Side-chain preferences of a nanobody against a Paucilactobacillus DUF1934 protein

An arginine stood out among the aromatic and aliphatic residues lining the strands of the target, a DUF1934 domain-containing protein from Paucilactobacillus. The third complementarity-determining region (CDR3) of a nanobody lay against it. All structures were generated by a model, and effects on binding were predicted from them rather than measured.

Target sequence: MAVQVKLKTTIVQDDEKQQFDFDEPGQLVQLQDIYYLRYQEGTKKIPVTFKFDTDGDIYLTRNATNRTRFQFSPNQTFETHYQSEYGLIKLAVKTLKILQEVDFKAGQGKIAIDYQLLSQNQLLGMYQIRLQFNA

Starting nanobody: QVQLQESGGGLVQPGGSLRLSCAASGFTIRTYEMSWVRQAPGEGREWVSSIFVPTGDTYYADSVKGRFTIARDNVKNTLYLLMDSLKSDDTAVYYCARRINLPYDTYSWGQGTQVTVSS

This is the structural model for those sequences.
């Protein structure tokens, strides 16, 4: 199903605030009970996939030169490896909040994810994802 | 405002040594990936070395492994590049860079310091 994807990421790190906005065409795909939102991000056409699992967990894969594979689950922390150009960096992704207002069959959704990135228990930054897709 | 100020470049003979400094202001380096990148005349930018400051993990281009050392001083908010056994191929403007945010490839750059290796 063809959808329009709007993604806003707000990052607060060391009192510096940054915001990244994207508005891209995408595809909503269902495999069994699992929904996948796929799009290419920005001028570099970076492949991005959001997986919406049946348990309410959300997985984000962003396949740039610096690859990202994050798992979000309410009040949970998951370790991941950030693939840098020069090696693997071990990170922790602590999910503070997930809100989902989705109608996958209608191809509509609003998702809010608030999380922290940590390294060796040191807070690197506070992250907010605001995702919207509409058929 | 974020600023990166490089210093310590100069003219040196082959086999010599230099210590570059990058003074950071407007942010603390503690949570960032910091890098040195160089650009020789008429060429593109070449990555030299990085440090992921939170863990202290360091990374080097093959062309400089064993000769260059990246270091930091969190108290002075300063990044260093210790360059030993310098070769003429190391002649370039050396830039200090900060990666702004994971997972995005956005960088803040300094003005650069010239290193010239000539006999």
């Amino acid at each position: 199903m063809a959808v329009q994807v709007k993604l806003k990421t707000t990052i607060v790190q060391d009192d510096e605030k940054q915001q990244f906005d994207f508005d891209e065409p995408g595809q909503l795909v269902q495999l069994q009970d699992i929904y996948y939102l796929r799009y290419q991000e920005g001028t570099k056409k970076i492949p991005v996939t959001f997986k919406f699992d049946t348990d309410g967990d959300i997985y984000l894969t962003r396949n740039a030169t610096n690859r990202t594979r994050f798992q979000f689950s309410p009040n949970q922390t998951f370790e991941t490896h950030y693939q840098s150009e020069y090696g693997l960096i071990k990170l922790a992704v602590k999910t503070l909040k997930i809100l989902q207002e989705v109608d996958f069959k209608a191809g509509q959704g609003k998702i809010a994810i608030d999380y922290q990135l940590l390294s060796q228990n040191q807070l690197l930054g506070m992250y907010q994802i605001r995702l919207q897709f509409n058929a | 405002q974020v600023q990166l100020q490089e210093s310590g470049g100069g003219l040196v003979q082959p086999g010599g040594s230099l210590r570059l400094s990058c003074a950071a202001s407007g942010f603390t380096i503690r949570t960032y990936e910091m890098s040195w990148v160089r650009q020789a005349p008429g060429e593109g930018r070449e990555w030299v070395s990085s440090i992921f400051v939170p863990t202290g993990d360091t990374y080097y281009a093959d062309s400089v492994k064993g000769r260059f050392t990246i270091a930091r001083d969190n108290v002075k908010n300063t990044l260093y590049l210790l360059m030993d056994s310098l070769k003429s191929d190391d002649t370039a403007v050396y830039y200090c860079a900060r990666r702004i945010n994971l997972p995005y490839d956005t960088y803040s750059w300094g003005q650069g310091t010239q290193v010239t290796v000539s006999s």

Numbering ran sequentially along each chain, without an antibody scheme. Every replacement was made in the nanobody, on the running best, which was initially the starting design.

In p.Tyr104Asp, aspartate replaced a CDR3 tyrosine that hydrogen-bonded to target Thr9 and lay against Ile11, Phe20, Phe22 and Arg62. The replacement was predicted to weaken the interaction. No reliable pose emerged, perhaps because a short, charged side chain suited this largely hydrophobic surface poorly.

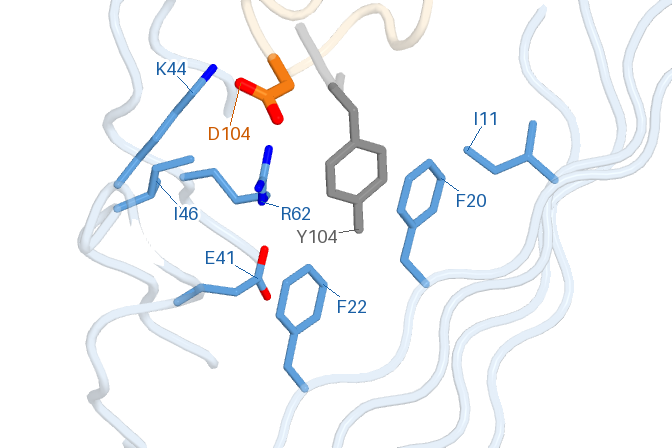
Replacement p.Tyr104Asp, with the old side chain gray, the new one orange and target residues, including Phe20, Phe22 and Arg62, blue. These views use one predicted model apiece and draw its polar contacts as dashes; the text goes by what most predictions agree on, which may be fewer bonds.

The p.Tyr59Ser variant altered a CDR2 tyrosine resting on target Tyr86. Its modelled grip was about as tight as before. Serine still touched Tyr86, and nanobody Glu33 and Ser50 met that ring as Trp47 left it, possibly compensating.

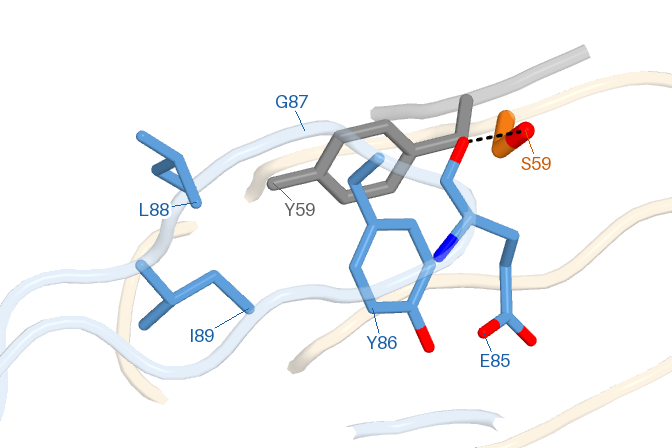
Replacement p.Tyr59Ser beside target Tyr86.

In p.Tyr59Met + p.Asn101Leu, the original residues touched target Tyr86 and Ile11, respectively. Predicted affinity seemed much the same as that of the running best. Met59 contacted target Tyr86 and Gly87, and Leu101 reached Tyr82, Ile89 and Leu91, but losses elsewhere in CDR3 may have offset these gains.

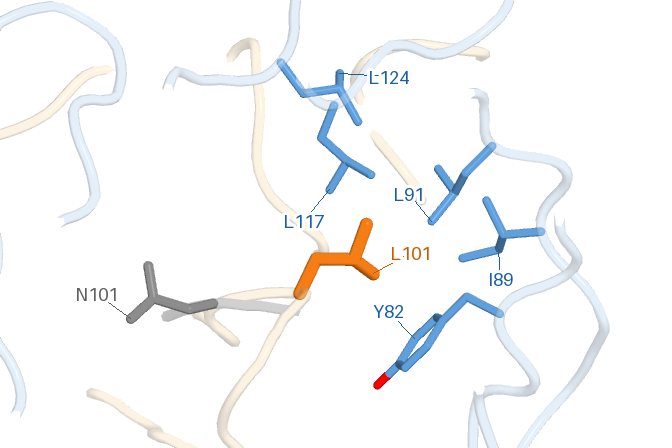
Replacement p.Asn101Leu near target Tyr82, Ile89 and Leu91, with the old binder overlaid on the new pose.

Replacement p.Ile100Asp changed a CDR3 isoleucine lying against target Gln18. The sequence containing it was predicted to bind far more tightly and became the running best. Asp100 only grazed target Gln13 and Gln18, while nanobody Asn101 gained a hydrogen bond to Gln13 and Tyr32 lost one to target Glu16. The polar surroundings may have favored aspartate, although the contacts hardly explained so large a gain.

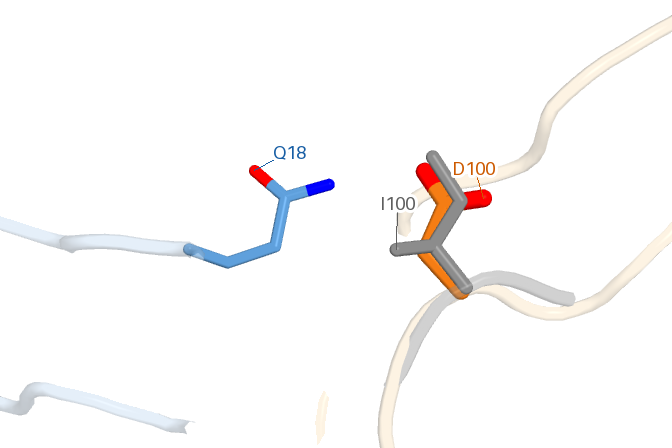
Replacement p.Ile100Asp beside target Gln18.

In p.Thr55Asn + p.Tyr104Glu, the CDR2 threonine had touched target Gln120, and the tyrosine had covered the patch around Phe20. The pair greatly weakened the computed interaction, and no dependable pose was obtained. An acid at 104 was again a plausible cause, though its effect was not isolated.

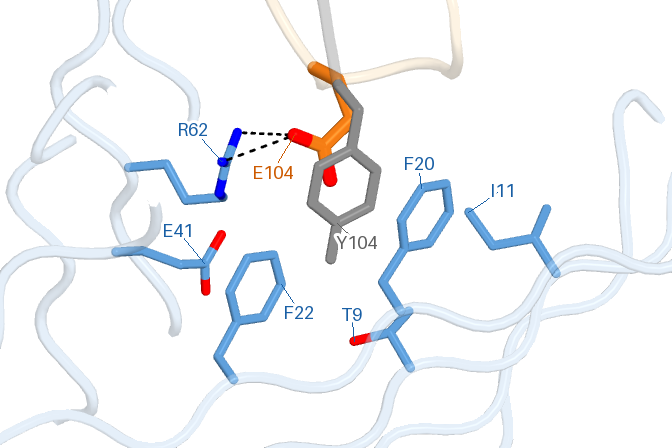
Replacement p.Tyr104Glu near target Phe20, Phe22 and Arg62.

The p.Phe52His variant exchanged a CDR2 ring that contacted target Ile89 and Ser119. Its predicted grip was looser than before. Histidine kept the Ile89 contact and hydrogen-bonded to Ser119, suggesting that the bond did not repay the loss of hydrophobic character.

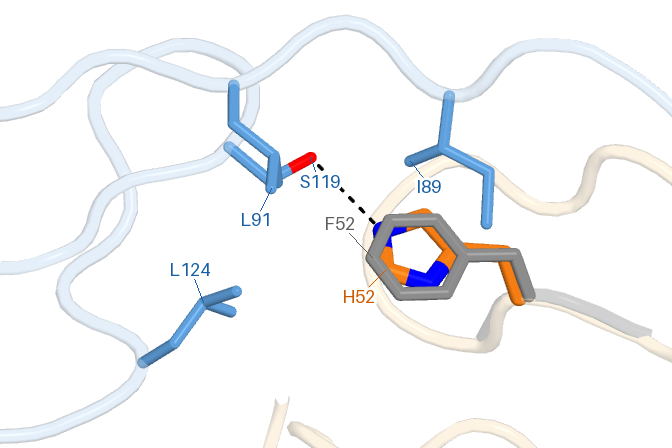
Replacement p.Phe52His beside target Ile89 and Ser119.

In p.Arg30Tyr, the original CDR1 arginine only brushed target Gln122. Computed affinity appeared to match that of the running best. Tyrosine made the same marginal contact, consistent with a peripheral position.

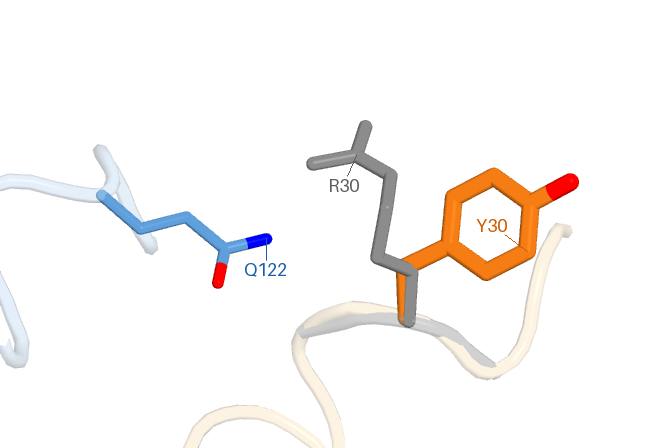
Replacement p.Arg30Tyr near target Gln122.

The pair p.Ser50Ile + p.Tyr104Met changed a CDR2 serine against target Tyr86 and the tyrosine bonded to target Thr9. This sequence was expected to bind far more loosely. Ile50 still met Tyr86, and Met104 retained target Phe20, Phe22 and Arg62 but lost Thr9 and Ile11. Incomplete coverage of the patch probably contributed, though Ile50 could not be excluded.

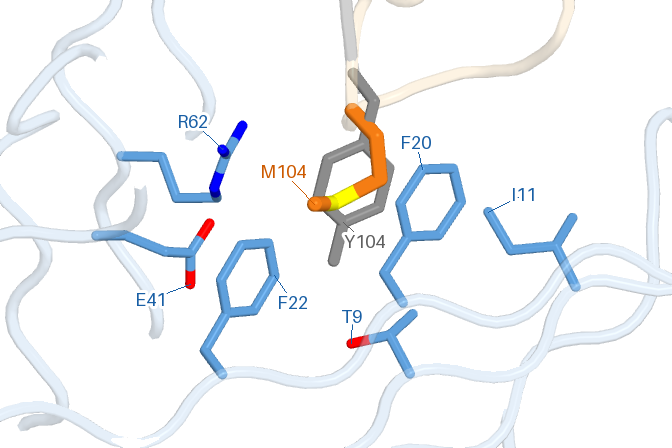
Replacement p.Tyr104Met near target Thr9, Ile11 and Phe20.

In p.Thr31Asn + p.Pro103Asp, the CDR1 threonine had hydrogen-bonded to target Gln13 and touched Leu124, while the CDR3 proline had contacted target Thr68 and Phe70 and bonded through its backbone to Arg62. The pair was predicted to weaken the interaction greatly. The pose shifted, leaving Asn31 against Gln13 and Asp103 against target Ile46. Neither kept its hydrogen bonding, which may have contributed.

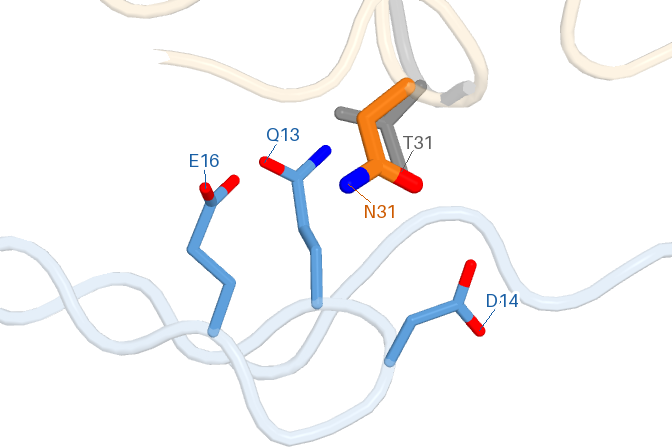
Replacement p.Thr31Asn near target Gln13 and Asp14, with the old binder overlaid on the new pose.

The p.Tyr104Gln variant changed only the tyrosine spanning the target patch from Thr9 to Arg62. Its modelled grip was far looser than before. Glutamine retained just target Phe20, suggesting that a flexible amide could not stand in for the broad ring.

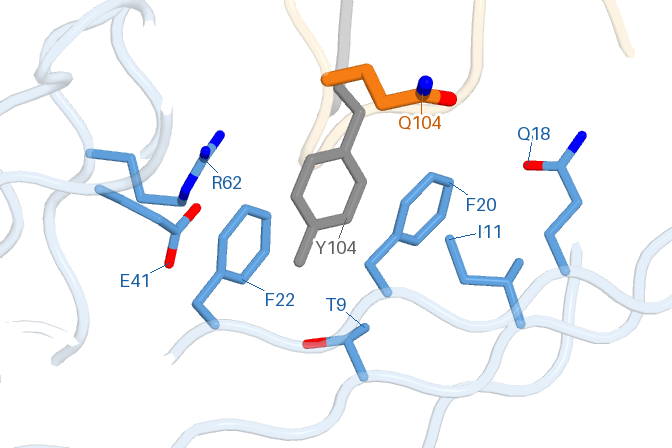
Replacement p.Tyr104Gln near target Thr9, Phe20 and Arg62.

In p.Glu33Val + p.Thr55Gln, the CDR1 glutamate had skimmed target Tyr86 and Ile89, and the threonine had rested on Gln120. Predicted affinity fell far below that of the running best. Val33 made no stable contact, Gln55 stayed on Gln120, and nanobody Thr31 lost a hydrogen bond to target Gln13 and its contact with Leu124. The cost may therefore have been indirect.

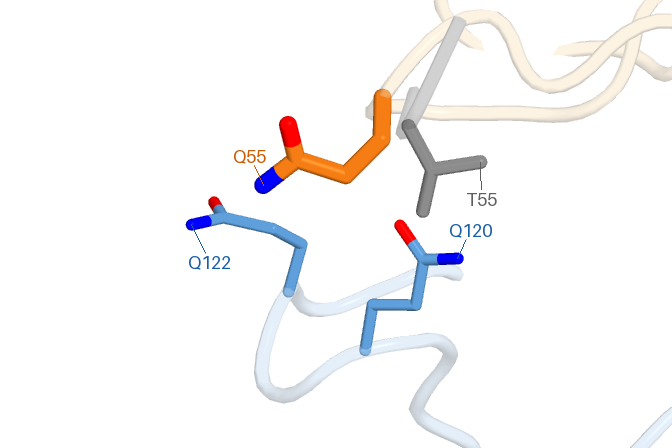
Replacement p.Thr55Gln near target Gln120 and Gln122, with the old binder overlaid on the new pose.

The pair p.Thr31Ile + p.Glu33Ile replaced the threonine bonded to target Gln13 and the glutamate skimming Tyr86 and Ile89. The resulting sequence was predicted to bind more tightly and was carried forward. Ile31 lay against target Gln13 and Leu124, Ile33 engaged Tyr86 and Ile89, and the nanobody's Asp100 backbone bonded to target Gln13 and Gln18. Added hydrophobic contact plausibly helped, but neither replacement was tested alone.

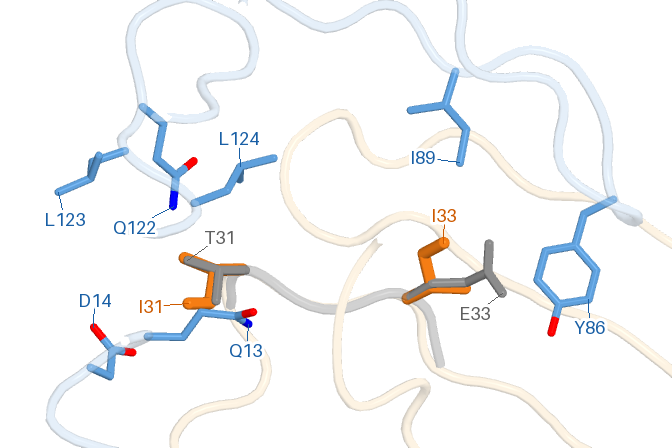
Replacements p.Thr31Ile + p.Glu33Ile near target Gln13, Tyr86, Ile89 and Leu124.

In p.Leu102His + p.Tyr104Trp, the CDR3 leucine had contacted target Tyr82, Leu91 and Leu117, and the tyrosine had occupied the Phe20 patch. Together the replacements greatly weakened the modelled interaction. His102 left Leu91 and Leu117 for target Ile11 and Tyr127, while Trp104 reached additional hydrophobic residues and hydrogen-bonded to target Glu41 instead of Thr9. Polarity at 102 or bulk at 104 may have outweighed the new contacts.

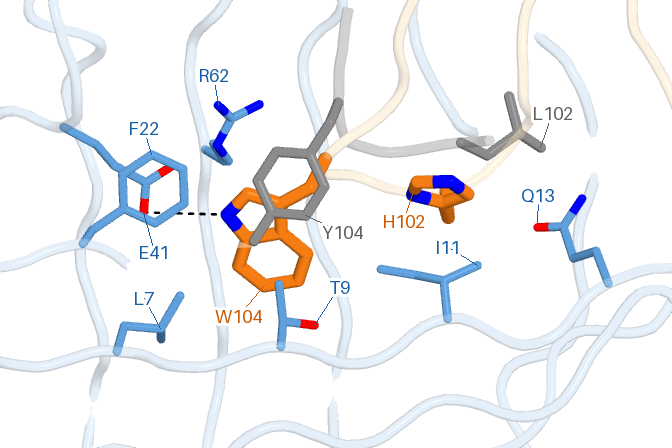
Replacements p.Leu102His + p.Tyr104Trp near target Thr9, Ile11 and Glu41.

The p.Phe52Leu variant altered the ring then resting on target Ile89, Ser119 and Leu124. Its computed grip was much looser than before. Leucine scarcely reached these residues, and nanobody Ile33 also lost Ile89, so hydrophobicity without the ring's reach seemed insufficient.

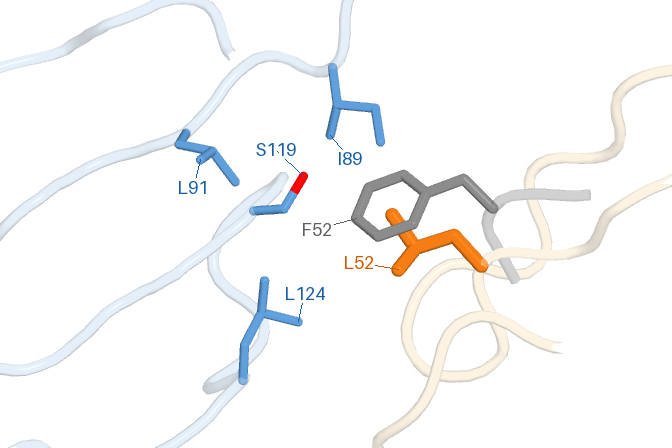
Replacement p.Phe52Leu near target Ile89, Ser119 and Leu124.

Replacement p.Arg98Tyr changed a CDR3 arginine salt-bridged to target Glu16. Expected affinity was far lower than that of the running best. Tyrosine found no lasting contact and the pose moved, suggesting that the charge pair had helped to position the nanobody.

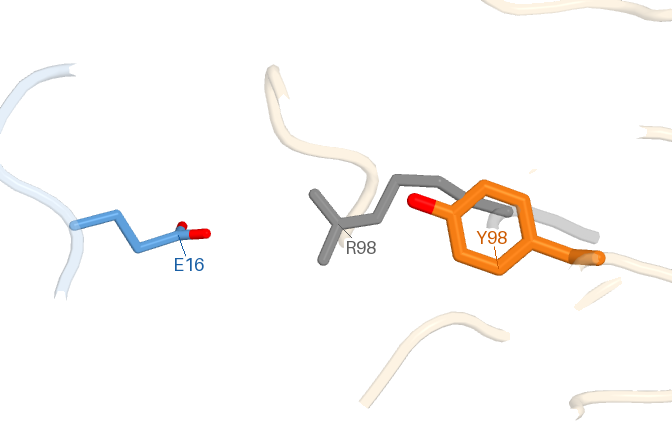
Replacement p.Arg98Tyr near target Glu16.

In p.Ile31Tyr + p.Asp100Ile, the isoleucine had touched target Gln13 and Leu124, and the aspartate's backbone had bonded to Gln13 and Gln18. This sequence was predicted to bind far more loosely. Tyr31 met target Asp14 instead, and Ile100 hardly reached Gln18. The result agreed with the earlier preference for Asp100, although Tyr31 may also have contributed.

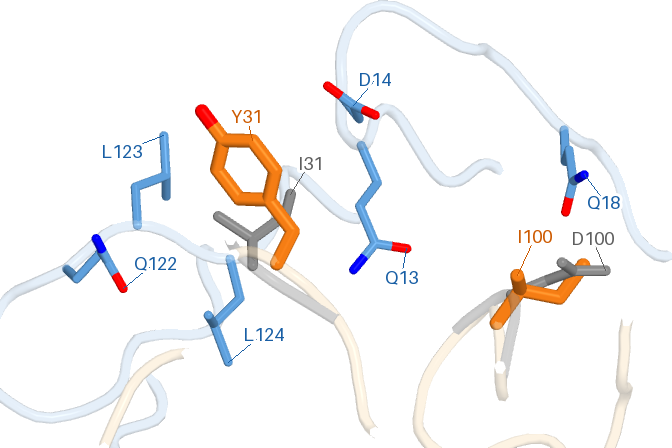
Replacements p.Ile31Tyr + p.Asp100Ile near target Gln13, Asp14 and Gln18.

Replacement p.Pro103Val changed the proline that now touched target Tyr127 and bonded through its backbone to Arg62. It strengthened the predicted interaction and was retained. Valine kept both contacts and also lay against Arg62, so its branched side chain or freer backbone may have improved the fit.

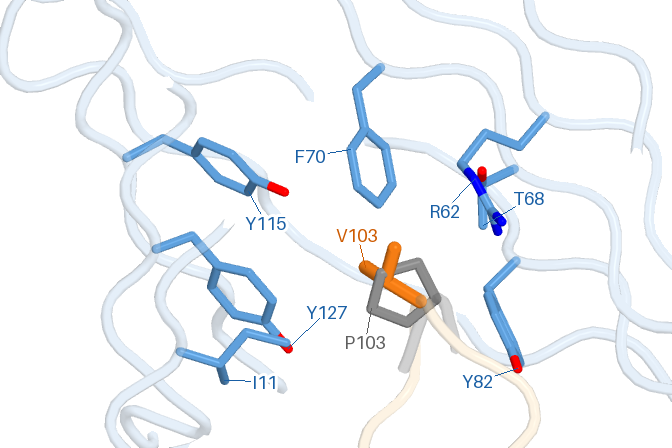
Replacement p.Pro103Val near target Arg62 and Tyr127.

The p.Arg30Ser variant replaced an arginine that by then formed a salt bridge with target Asp14. Its modelled grip was essentially no tighter or looser than before. Serine merely brushed target Gln122, implying that the bridge had added little.

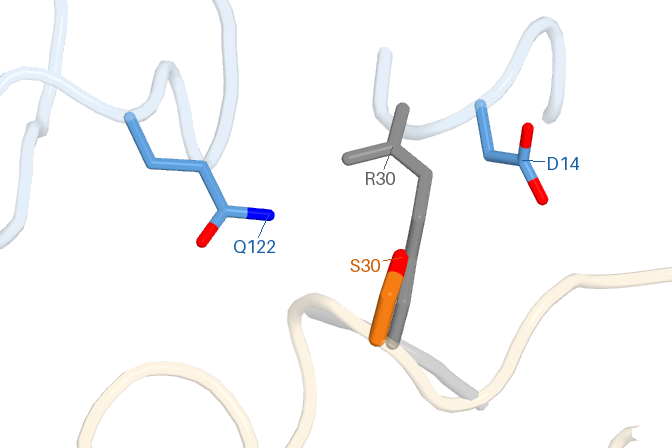
Replacement p.Arg30Ser near target Asp14 and Gln122.

The best design overall carried p.Thr31Ile + p.Glu33Ile + p.Ile100Asp + p.Pro103Val. Its interface was modelled with confidence, and it was predicted to bind far better than the start.

Final nanobody: QVQLQESGGGLVQPGGSLRLSCAASGFTIRIYIMSWVRQAPGEGREWVSSIFVPTGDTYYADSVKGRFTIARDNVKNTLYLLMDSLKSDDTAVYYCARRDNLVYDTYSWGQGTQVTVSS

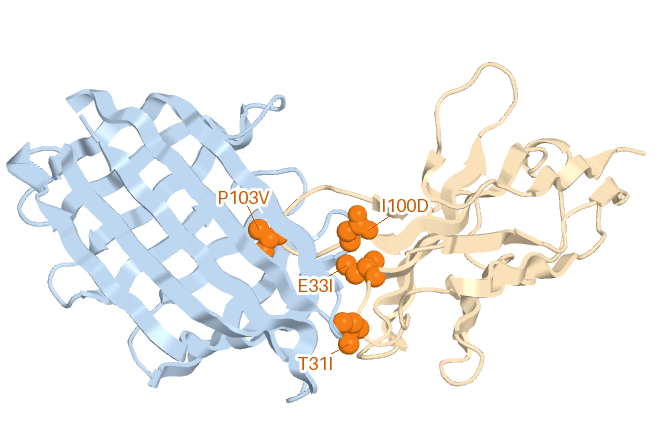
The final complex, with the target pale blue, the nanobody pale orange and side chains differing from the start as orange spheres.

The predictions favored an interface carried by nanobody Tyr104 on the target patch around Phe20 and Arg62, Phe52 against target Ile89, and Arg98 paired with target Glu16. Within CDR3 they preferred aspartate to isoleucine at 100, near the target's glutamines, and valine to proline at 103. Isoleucines at 31 and 33 were favored as a pair, and the case for keeping hydrophobic Leu102 likewise rested on a double replacement. Nanobody positions 30 and 59 tolerated the alternatives tried.

The predictions argued against acids or glutamine at 104, histidine or leucine at 52, and giving up the salt bridge at 98. Methionine and tryptophan at 104 also fared poorly, though, like glutamate, they were tried only alongside other replacements. Overall, the modelled target appeared to favor closely fitting rings and compact hydrophobic side chains, with polar partners for its polar residues.